# Designing a nanobody against a Dendrobium X8 domain-containing protein

Target sequence: MLQAKRWCIAYPGANPGNLQNDINNICSSIDCSSIQPGGSCYQPNDLVSHASVVFNLYYKAHSSQPSACNFGGDAMFSLSDPCKDQFSVTL

Starting nanobody, numbered sequentially along the chain: QVQLQESGGGLVQPGGSLRLSCAASGLTSRNYQMSWYRQAPGKERELVATTRIGGGFTQYADSVKGRFTISRDNAKNTVSLQMNSLKPEDTAVYYCNLDLFGRRGTPTYWGQGTQVTVSS

Predicted starting complex, target first:
């Protein structure tokens, strides 16, 4: 089955505390400098946007395997790159 | 075992409408995302529309915004894709997809595909 181009982002309905924990856990092993001040993906400076960038970094680092896009159900698949097309995710 | 059943494809003239449907059976959780993908001859499969069951979140590819609407019947675990103002470039095999966000992974399921042809 051919794999379509997609990104892994934070599910906007996820618990904010869980999203922060997910960021902390991932960034303990992956370079997350892009979501820090001065980073190319820092803006917009909000939790869902930052979690989305971090989730997608992890996902791509794991060969875009579907199992790498989960984080206890805090993730979802997206049509948009969470860094380059940082639009507010609509509920 | 999760199974997806697609229906609703066919031939239609430019400007016409079709409604695709996909019913999921065998689900053990409501924590899933259902999507429509399409693949035209010689092109890569592309994600067209997606919706997260349980939260209402929905996205569309730019090429179909304003023309296609994904909707869901959570009681029947069914999603539909209403396709209006169809164009020849919408011609493709349309695939239903379900990603289940489980404890130990994200199993992915595909329907068999349904042909949509938009031709004068």
């Amino acid at each position: 089955m051919l794999q379509a181009k997609r990104w892994c982002i934070a599910y906007p309905g996820a618990n904010p505390g869980n999203l922060q924990n997910d960021i902390n856990n991932i960034c303990s092993s992956i370079d997350c400098s892009s979501i820090q001040p001065g980073g190319s993906c820092y803006q917009p400076n909000d939790l869902v946007s930052h979690a989305s960038v971090v989730f997608n970094l992890y996902y791509k680092a794991h060969s875009s395997q579907p199992s790498a896009c989960n984080f206890g159900g805090d993730a979802m698949f997206s049509l948009s790159d969470p860094c380059k097309d940082q639009f507010s995710v609509t509920l | 075992q999760v199974q997806l059943q697609e229906s609703g494809g066919g031939l239609v003239q430019p400007g016409g409408s079709l409604r695709l449907s996909c019913a999921a059976s065998g689900l053990t959780s409501r924590n899933y995302q259902m999507s429509w993908y399409r693949q035209a001859p010689g092109k890569e499969r592309e994600l067209v529309a997606t919706t997260r069951i349980g939260g209402g979140f929905t996205q569309y590819a730019d090429s179909v915004k304003g023309r296609f609407t994904i909707s869901r019947d959570n009681a029947k675990n069914t999603v539909s894709l209403q396709m209006n103002s169809l164009k020849p470039e919408d011609t493709a095999v349309y695939y239903c997809n379900l990603d289940l966000f489980g404890r130990r992974g994200t199993p992915t399921y595909w329907g068999q595909g349904t042909q949509v042809t938009v031709s004068s």

Every structure and binding outcome here is a computed prediction, not a measurement.

## The binder loops around target Met76 and Phe77

Would Gly55Ile strengthen the binder's predicted grip on the target?

Result: Yes, predicted binding strengthens, and this candidate becomes the current lead. In CDR2, glycine offers only a backbone hydrogen bond to target Tyr11. Isoleucine trades it for packing against target Tyr11, Pro12 and Met76, and several nearby contacts rearrange. Covering this largely nonpolar patch probably explains the gain.

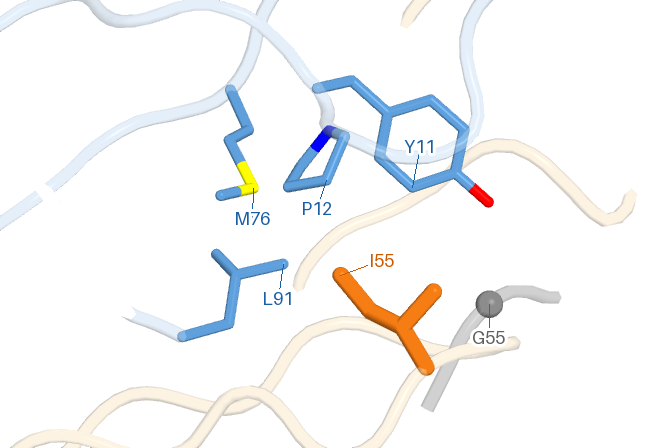
Gly55Ile, with the old side chain in gray, the new one in orange, and target Tyr11, Pro12, Met76 and Leu91 in blue. The close-ups each come from a single predicted structure, whose polar contacts are dashed; the description keeps to bonds found in a majority of the models.

With Asp99Glu + Gly105Ala, would the binder be expected to hold on more firmly?

Result: Yes, a firmer hold is predicted, and both CDR3 mutations are kept. Position 99 retains its salt bridge to target Arg6 and its packing against target Phe77, while position 105 still bonds through its backbone to target Asn70. Binder Gly102 gains a backbone hydrogen bond with target Gly73, and binder Thr106 loses one to target Pro66. The loop may sit better, though neither mutation can be credited alone.

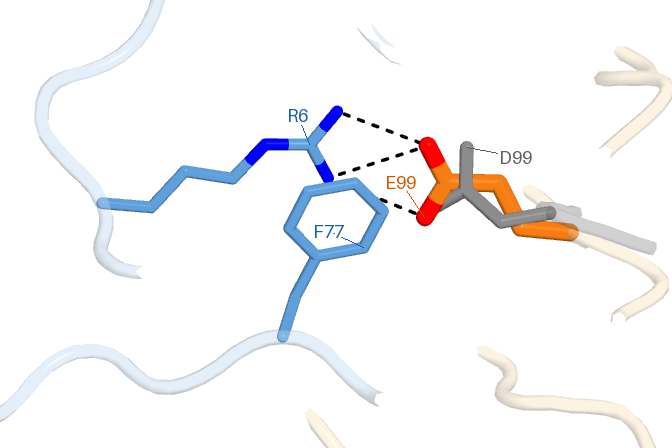
Asp99Glu beside target Arg6 and Phe77.

Would Arg52His + Phe101Ser + Arg103Asn enhance or disrupt modelled binding?

Result: Modelled binding is severely disrupted. His52 keeps arginine's packing in CDR2, and position 103 stays peripheral. Ser101, however, meets target Tyr11 instead of covering target Ala75, Met76 and Phe77. The binder shifts and its salt bridge breaks, plausibly because an aromatic anchor is gone.

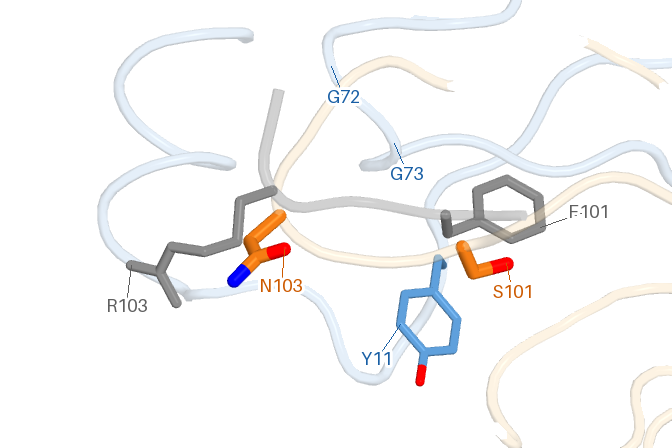
Phe101Ser + Arg103Asn near target Tyr11, Gly72 and Gly73, with the old binder overlaid on the new pose.

Would Asn31Trp + Gln59Asn + Arg104Gly be predicted to bind any differently from the current lead?

Result: Yes, weaker binding is predicted. In CDR1, Trp31 swaps a hydrogen bond to target Gly73 for packing against target Tyr11. In CDR2, the shorter Asn59 loses the bond to target Ser80. Position 104 remains marginal, so the lost polar contacts may be the cost.

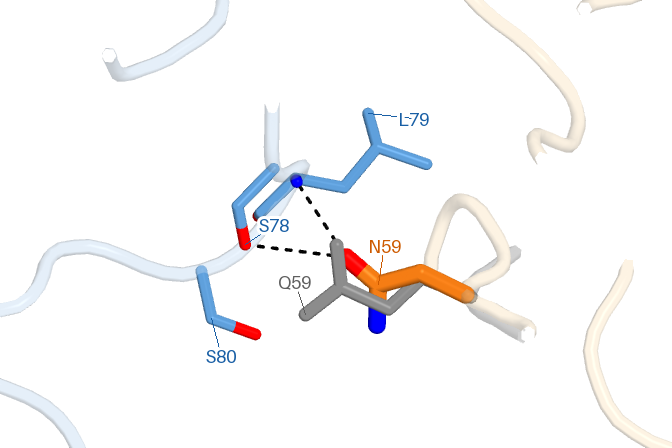
Gln59Asn beside target Ser78, Leu79 and Ser80.

Is Arg52His + Phe101Thr + Arg103Gly worth synthesizing for tighter predicted binding?

Result: No, it is expected to bind far worse. His52 again preserves packing, and Gly103 adds a backbone bond to target Asn70. But Thr101 makes no lasting contact, and binder Gly102 loses its backbone bonds. Losing the phenyl ring is again the likely cause, although it is never separated from Arg52His.

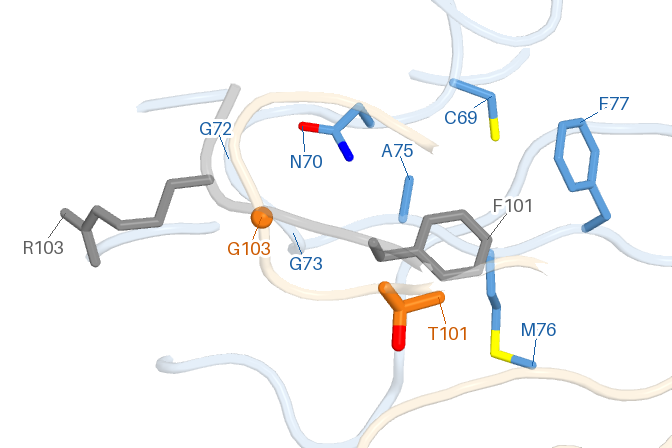
Phe101Thr + Arg103Gly near target Asn70, Ala75, Met76 and Phe77.

## CDR3 and the polar contacts

Would Gly102Thr tighten the modelled grip?

Result: Yes, modelled binding strengthens, and the mutation is carried forward. Threonine makes the same backbone bonds to target Asn70 and Gly73 as glycine, so the contacts do not explain the gain. A less flexible residue may steady the loop.

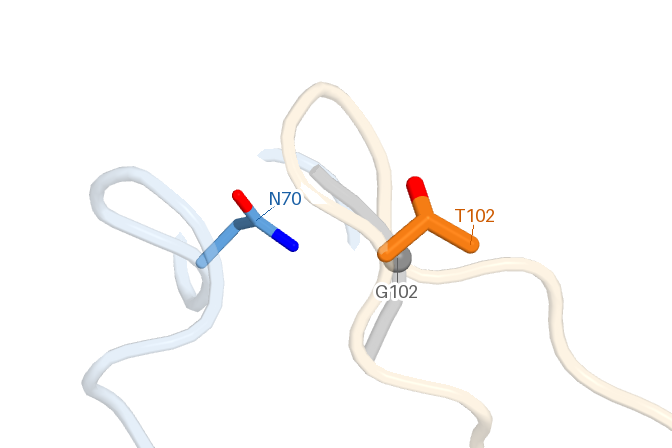
Gly102Thr beside target Asn70.

Given Gln33Asp + Gln59Leu + Glu99Trp, would the predicted hold be firmer?

Result: No, it is predicted to be far less firm. No reliable bound arrangement emerges, so the new contacts are unknown. In the current lead, binder Gln33 bonds to the backbone of target Phe77, binder Gln59 to target residues 78 to 80, and binder Glu99 pairs with target Arg6. Replacing them together probably removes too much polar complementarity.

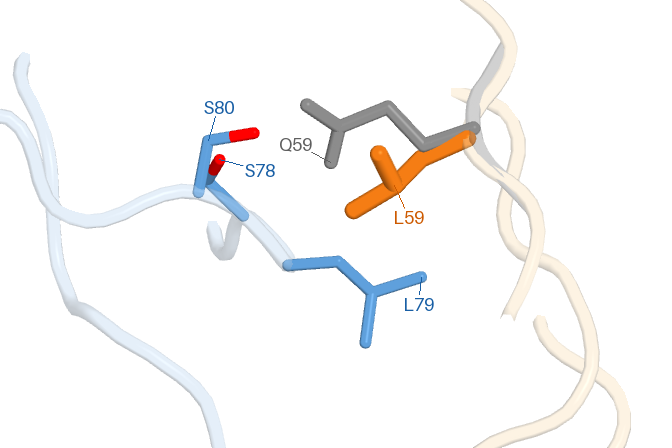
Gln59Leu near target Ser78, Leu79 and Ser80, with the candidate overlaid on the earlier pose.

Would Glu99Asp + Ala105Pro enhance or disrupt computed binding?

Result: Computed binding is badly disrupted. Asp99 keeps the salt bridge, as it does in the starting design, which points toward the proline. Lacking a backbone NH, Pro105 rests against target Ser67 and no longer bonds to target Asn70. Binder Thr102 also loses its bond with target Gly73.

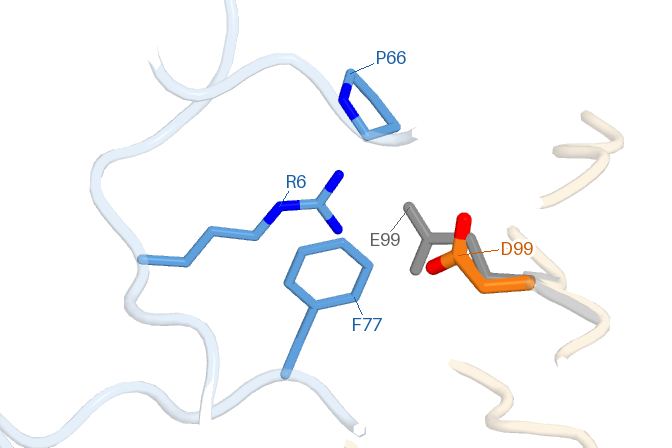
Glu99Asp with target Arg6, Pro66 and Phe77.

## The CDR2 side of the interface

Would Gly56Pro + Arg104Thr + Pro107Ile change predicted binding?

Result: Yes, stronger binding is predicted, and all three mutations join the current lead. Pro56 reaches target Thr90, where glycine has no stable contact, and may stiffen CDR2. In CDR3, position 104 still only grazes target Asn70, and position 107 stays out of regular contact. Pro56 is a plausible contributor, but its effect is not isolated.

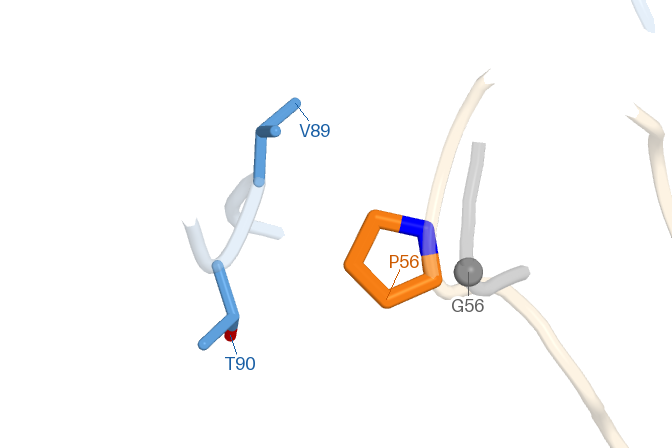
Gly56Pro beside target Val89 and Thr90.

Is Gln59Leu alone worth making for tighter predicted binding?

Result: No, it is expected to bind worse. Leucine still lies against target Ser78 and Leu79, but cannot reproduce glutamine's hydrogen bonds to target Ser78, Ser80 and the Leu79 backbone. This suggests that the amide matters here.

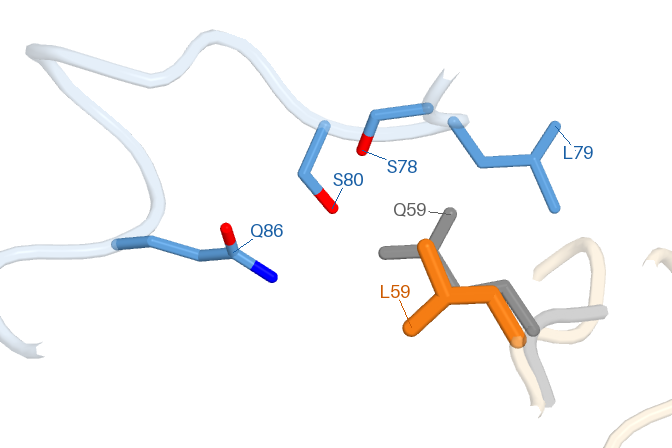
Gln59Leu with target Ser78, Leu79, Ser80 and Gln86.

Would Phe57Trp + Gln59Tyr + Thr104Leu strengthen the computed grip?

Result: No, the computed grip weakens greatly. Trp57 keeps contact with target Met76 and adds target Val89, while Leu104 stays at the margin. Tyr59 retains only packing against target Leu79, and binder Arg52 loses its bond to target Ala75. The larger rings apparently cannot make up for the missing hydrogen bonds.

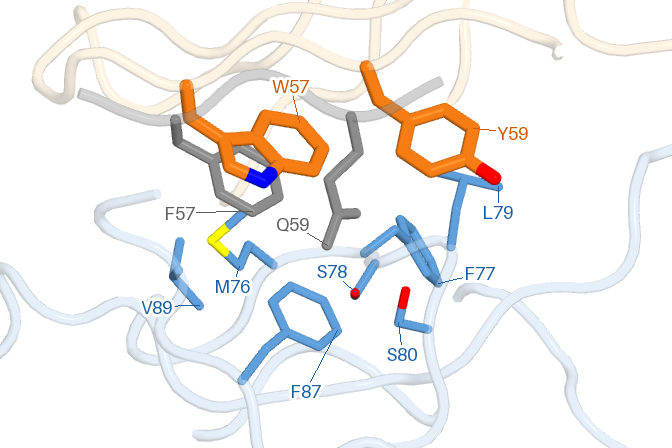
Phe57Trp + Gln59Tyr near target Met76, Ser78, Leu79 and Val89.

With Gly54Asn, would the modelled binder hold on more firmly?

Result: No, the modelled hold is about as firm as before, and the mutation is not kept. Either residue merely brushes target Tyr11. New contacts from binder Arg45 and Trp110 to target Met1 bring no evident benefit.

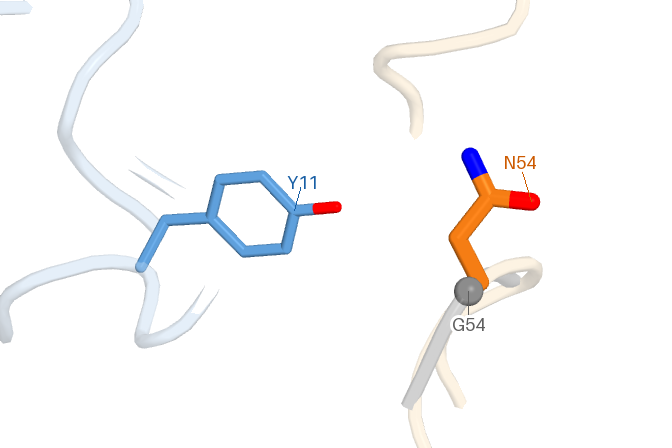
Gly54Asn beside target Tyr11.

Would Gln59Ile enhance or disrupt predicted binding?

Result: Predicted binding is severely disrupted. Like leucine, isoleucine preserves packing against target Ser78 and Leu79 but forfeits glutamine's hydrogen bonds. The contacts do not show why it fares worse than leucine; branching close to the backbone may fit poorly.

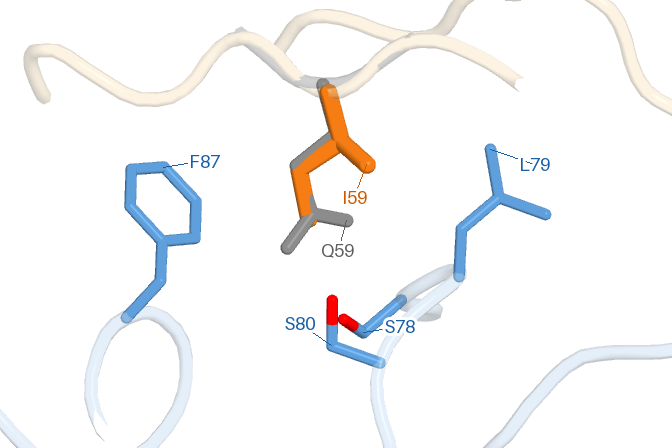
Gln59Ile with target Ser78, Leu79, Ser80 and Phe87.

## CDR1 and CDR3 near target Asn70 and Phe77

Would Gln33Arg + Thr102Pro be expected to bind any differently from the current lead?

Result: Yes, much weaker binding is expected. The binder's placement is too uncertain to read contacts from. Arginine may crowd the site where glutamine meets target Phe77, and proline may upset the backbone bonds to target Asn70 and Gly73.

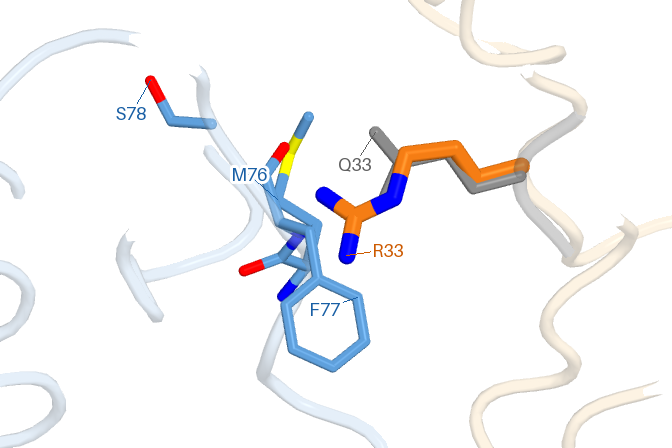
Gln33Arg near target Met76, Phe77 and Ser78, with the candidate overlaid on the earlier pose.

Is Arg30Asn + Arg103Ser worth synthesizing for tighter predicted binding?

Result: Probably not; predicted binding looks unchanged, and the current lead stands. Position 30 makes no persistent contact either way, and position 103 only skims target Asn70, Gly72 and Gly73. Both positive charges appear dispensable.

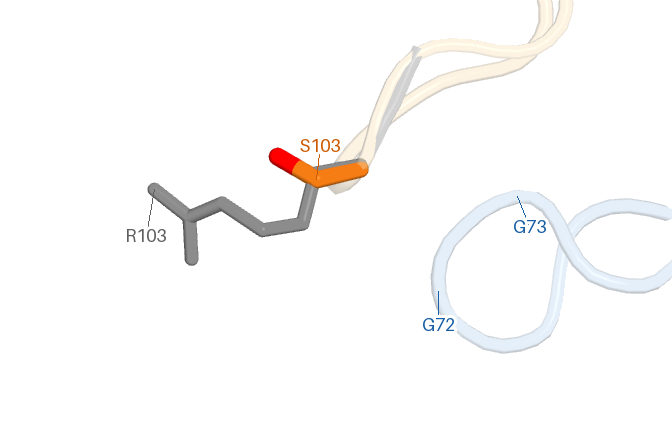
Arg103Ser beside target Gly72 and Gly73.

Would Phe101Trp + Thr102Ile strengthen the modelled grip?

Result: No, the modelled grip weakens. Trp101 covers phenylalanine's patch, extends to target Asn70 and Gly73, and bonds to the backbone of target Cys69. Ile102, however, loses the backbone bond with target Gly73. The added bulk may displace the loop, offsetting the extra contacts.

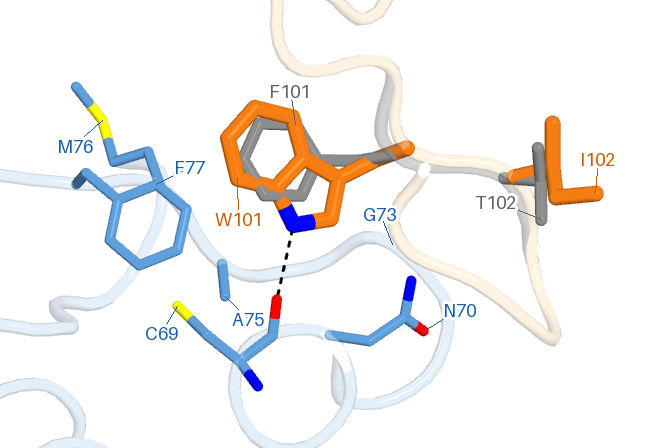
Phe101Trp + Thr102Ile near target Cys69, Asn70, Gly73 and Phe77.

Given Gln33Leu + Arg52Val + Thr106Glu, would the computed hold be firmer?

Result: No, the computed hold is far less firm, and no dependable complex emerges. The original side chains hydrogen-bond to the target backbone at Phe77, Ala75 and Cys69, respectively. Leucine, valine and charged glutamate side chains cannot donate such bonds, which may explain the loss.

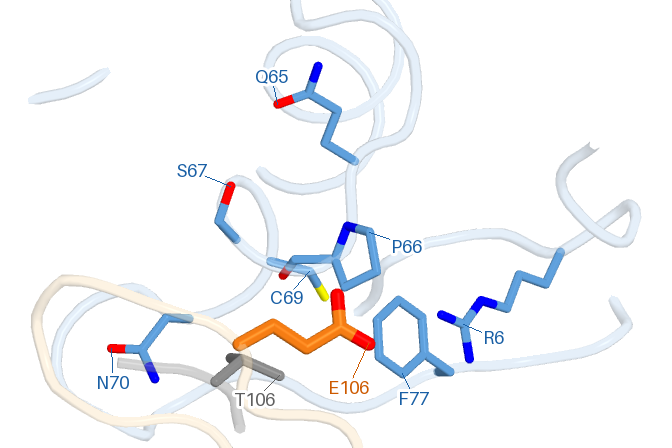
Thr106Glu near target Pro66, Cys69 and Asn70, with the candidate overlaid on the earlier pose.

## The whole interface

The best design carries Gly55Ile + Gly56Pro + Asp99Glu + Gly102Thr + Arg104Thr + Gly105Ala + Pro107Ile. It is predicted to bind far better than the starting nanobody, through a confidently modelled interface.

Final sequence: QVQLQESGGGLVQPGGSLRLSCAASGLTSRNYQMSWYRQAPGKERELVATTRIGIPFTQYADSVKGRFTISRDNAKNTVSLQMNSLKPEDTAVYYCNLELFTRTATITYWGQGTQVTVSS

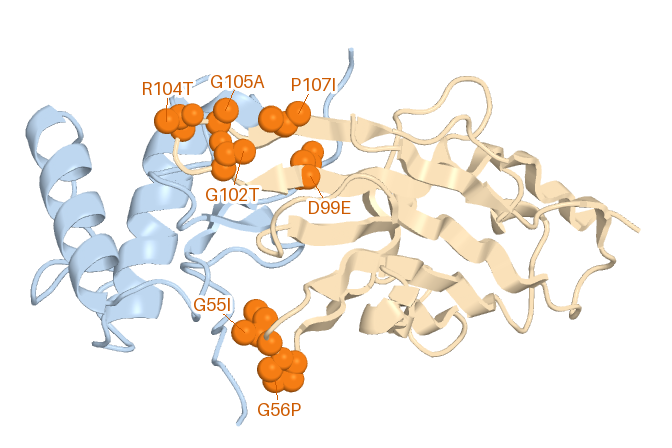
The final complex, with the target in pale blue, the binder in pale orange and the mutated side chains as orange spheres.

The predictions favor nonpolar cover for target Tyr11, Pro12, Met76 and Phe77, supplied by binder Ile55, Phe57 and Phe101, with Pro56 against target Thr90. Around this patch they favor polar partners: binder Gln33 and Arg52 for the target backbone, Glu99 and framework Tyr37 for target Arg6, and Thr106 for target Cys69 and Asn70. Binder Gln59, which bonds along target residues 78 to 80, has the clearest support, since replacing it alone weakens predicted binding. Binder Thr102 and Ala105 suit the places where the CDR3 backbone meets the target's Asn70 loop.

The predictions disfavor hydrophobic side chains at binder position 59. On the less direct evidence of combined mutations, they also argue against small polar residues or tryptophan at 101, proline at 102 or 105, and removal of the polar anchors. Binder positions 30, 54 and 103 appear more tolerant of change.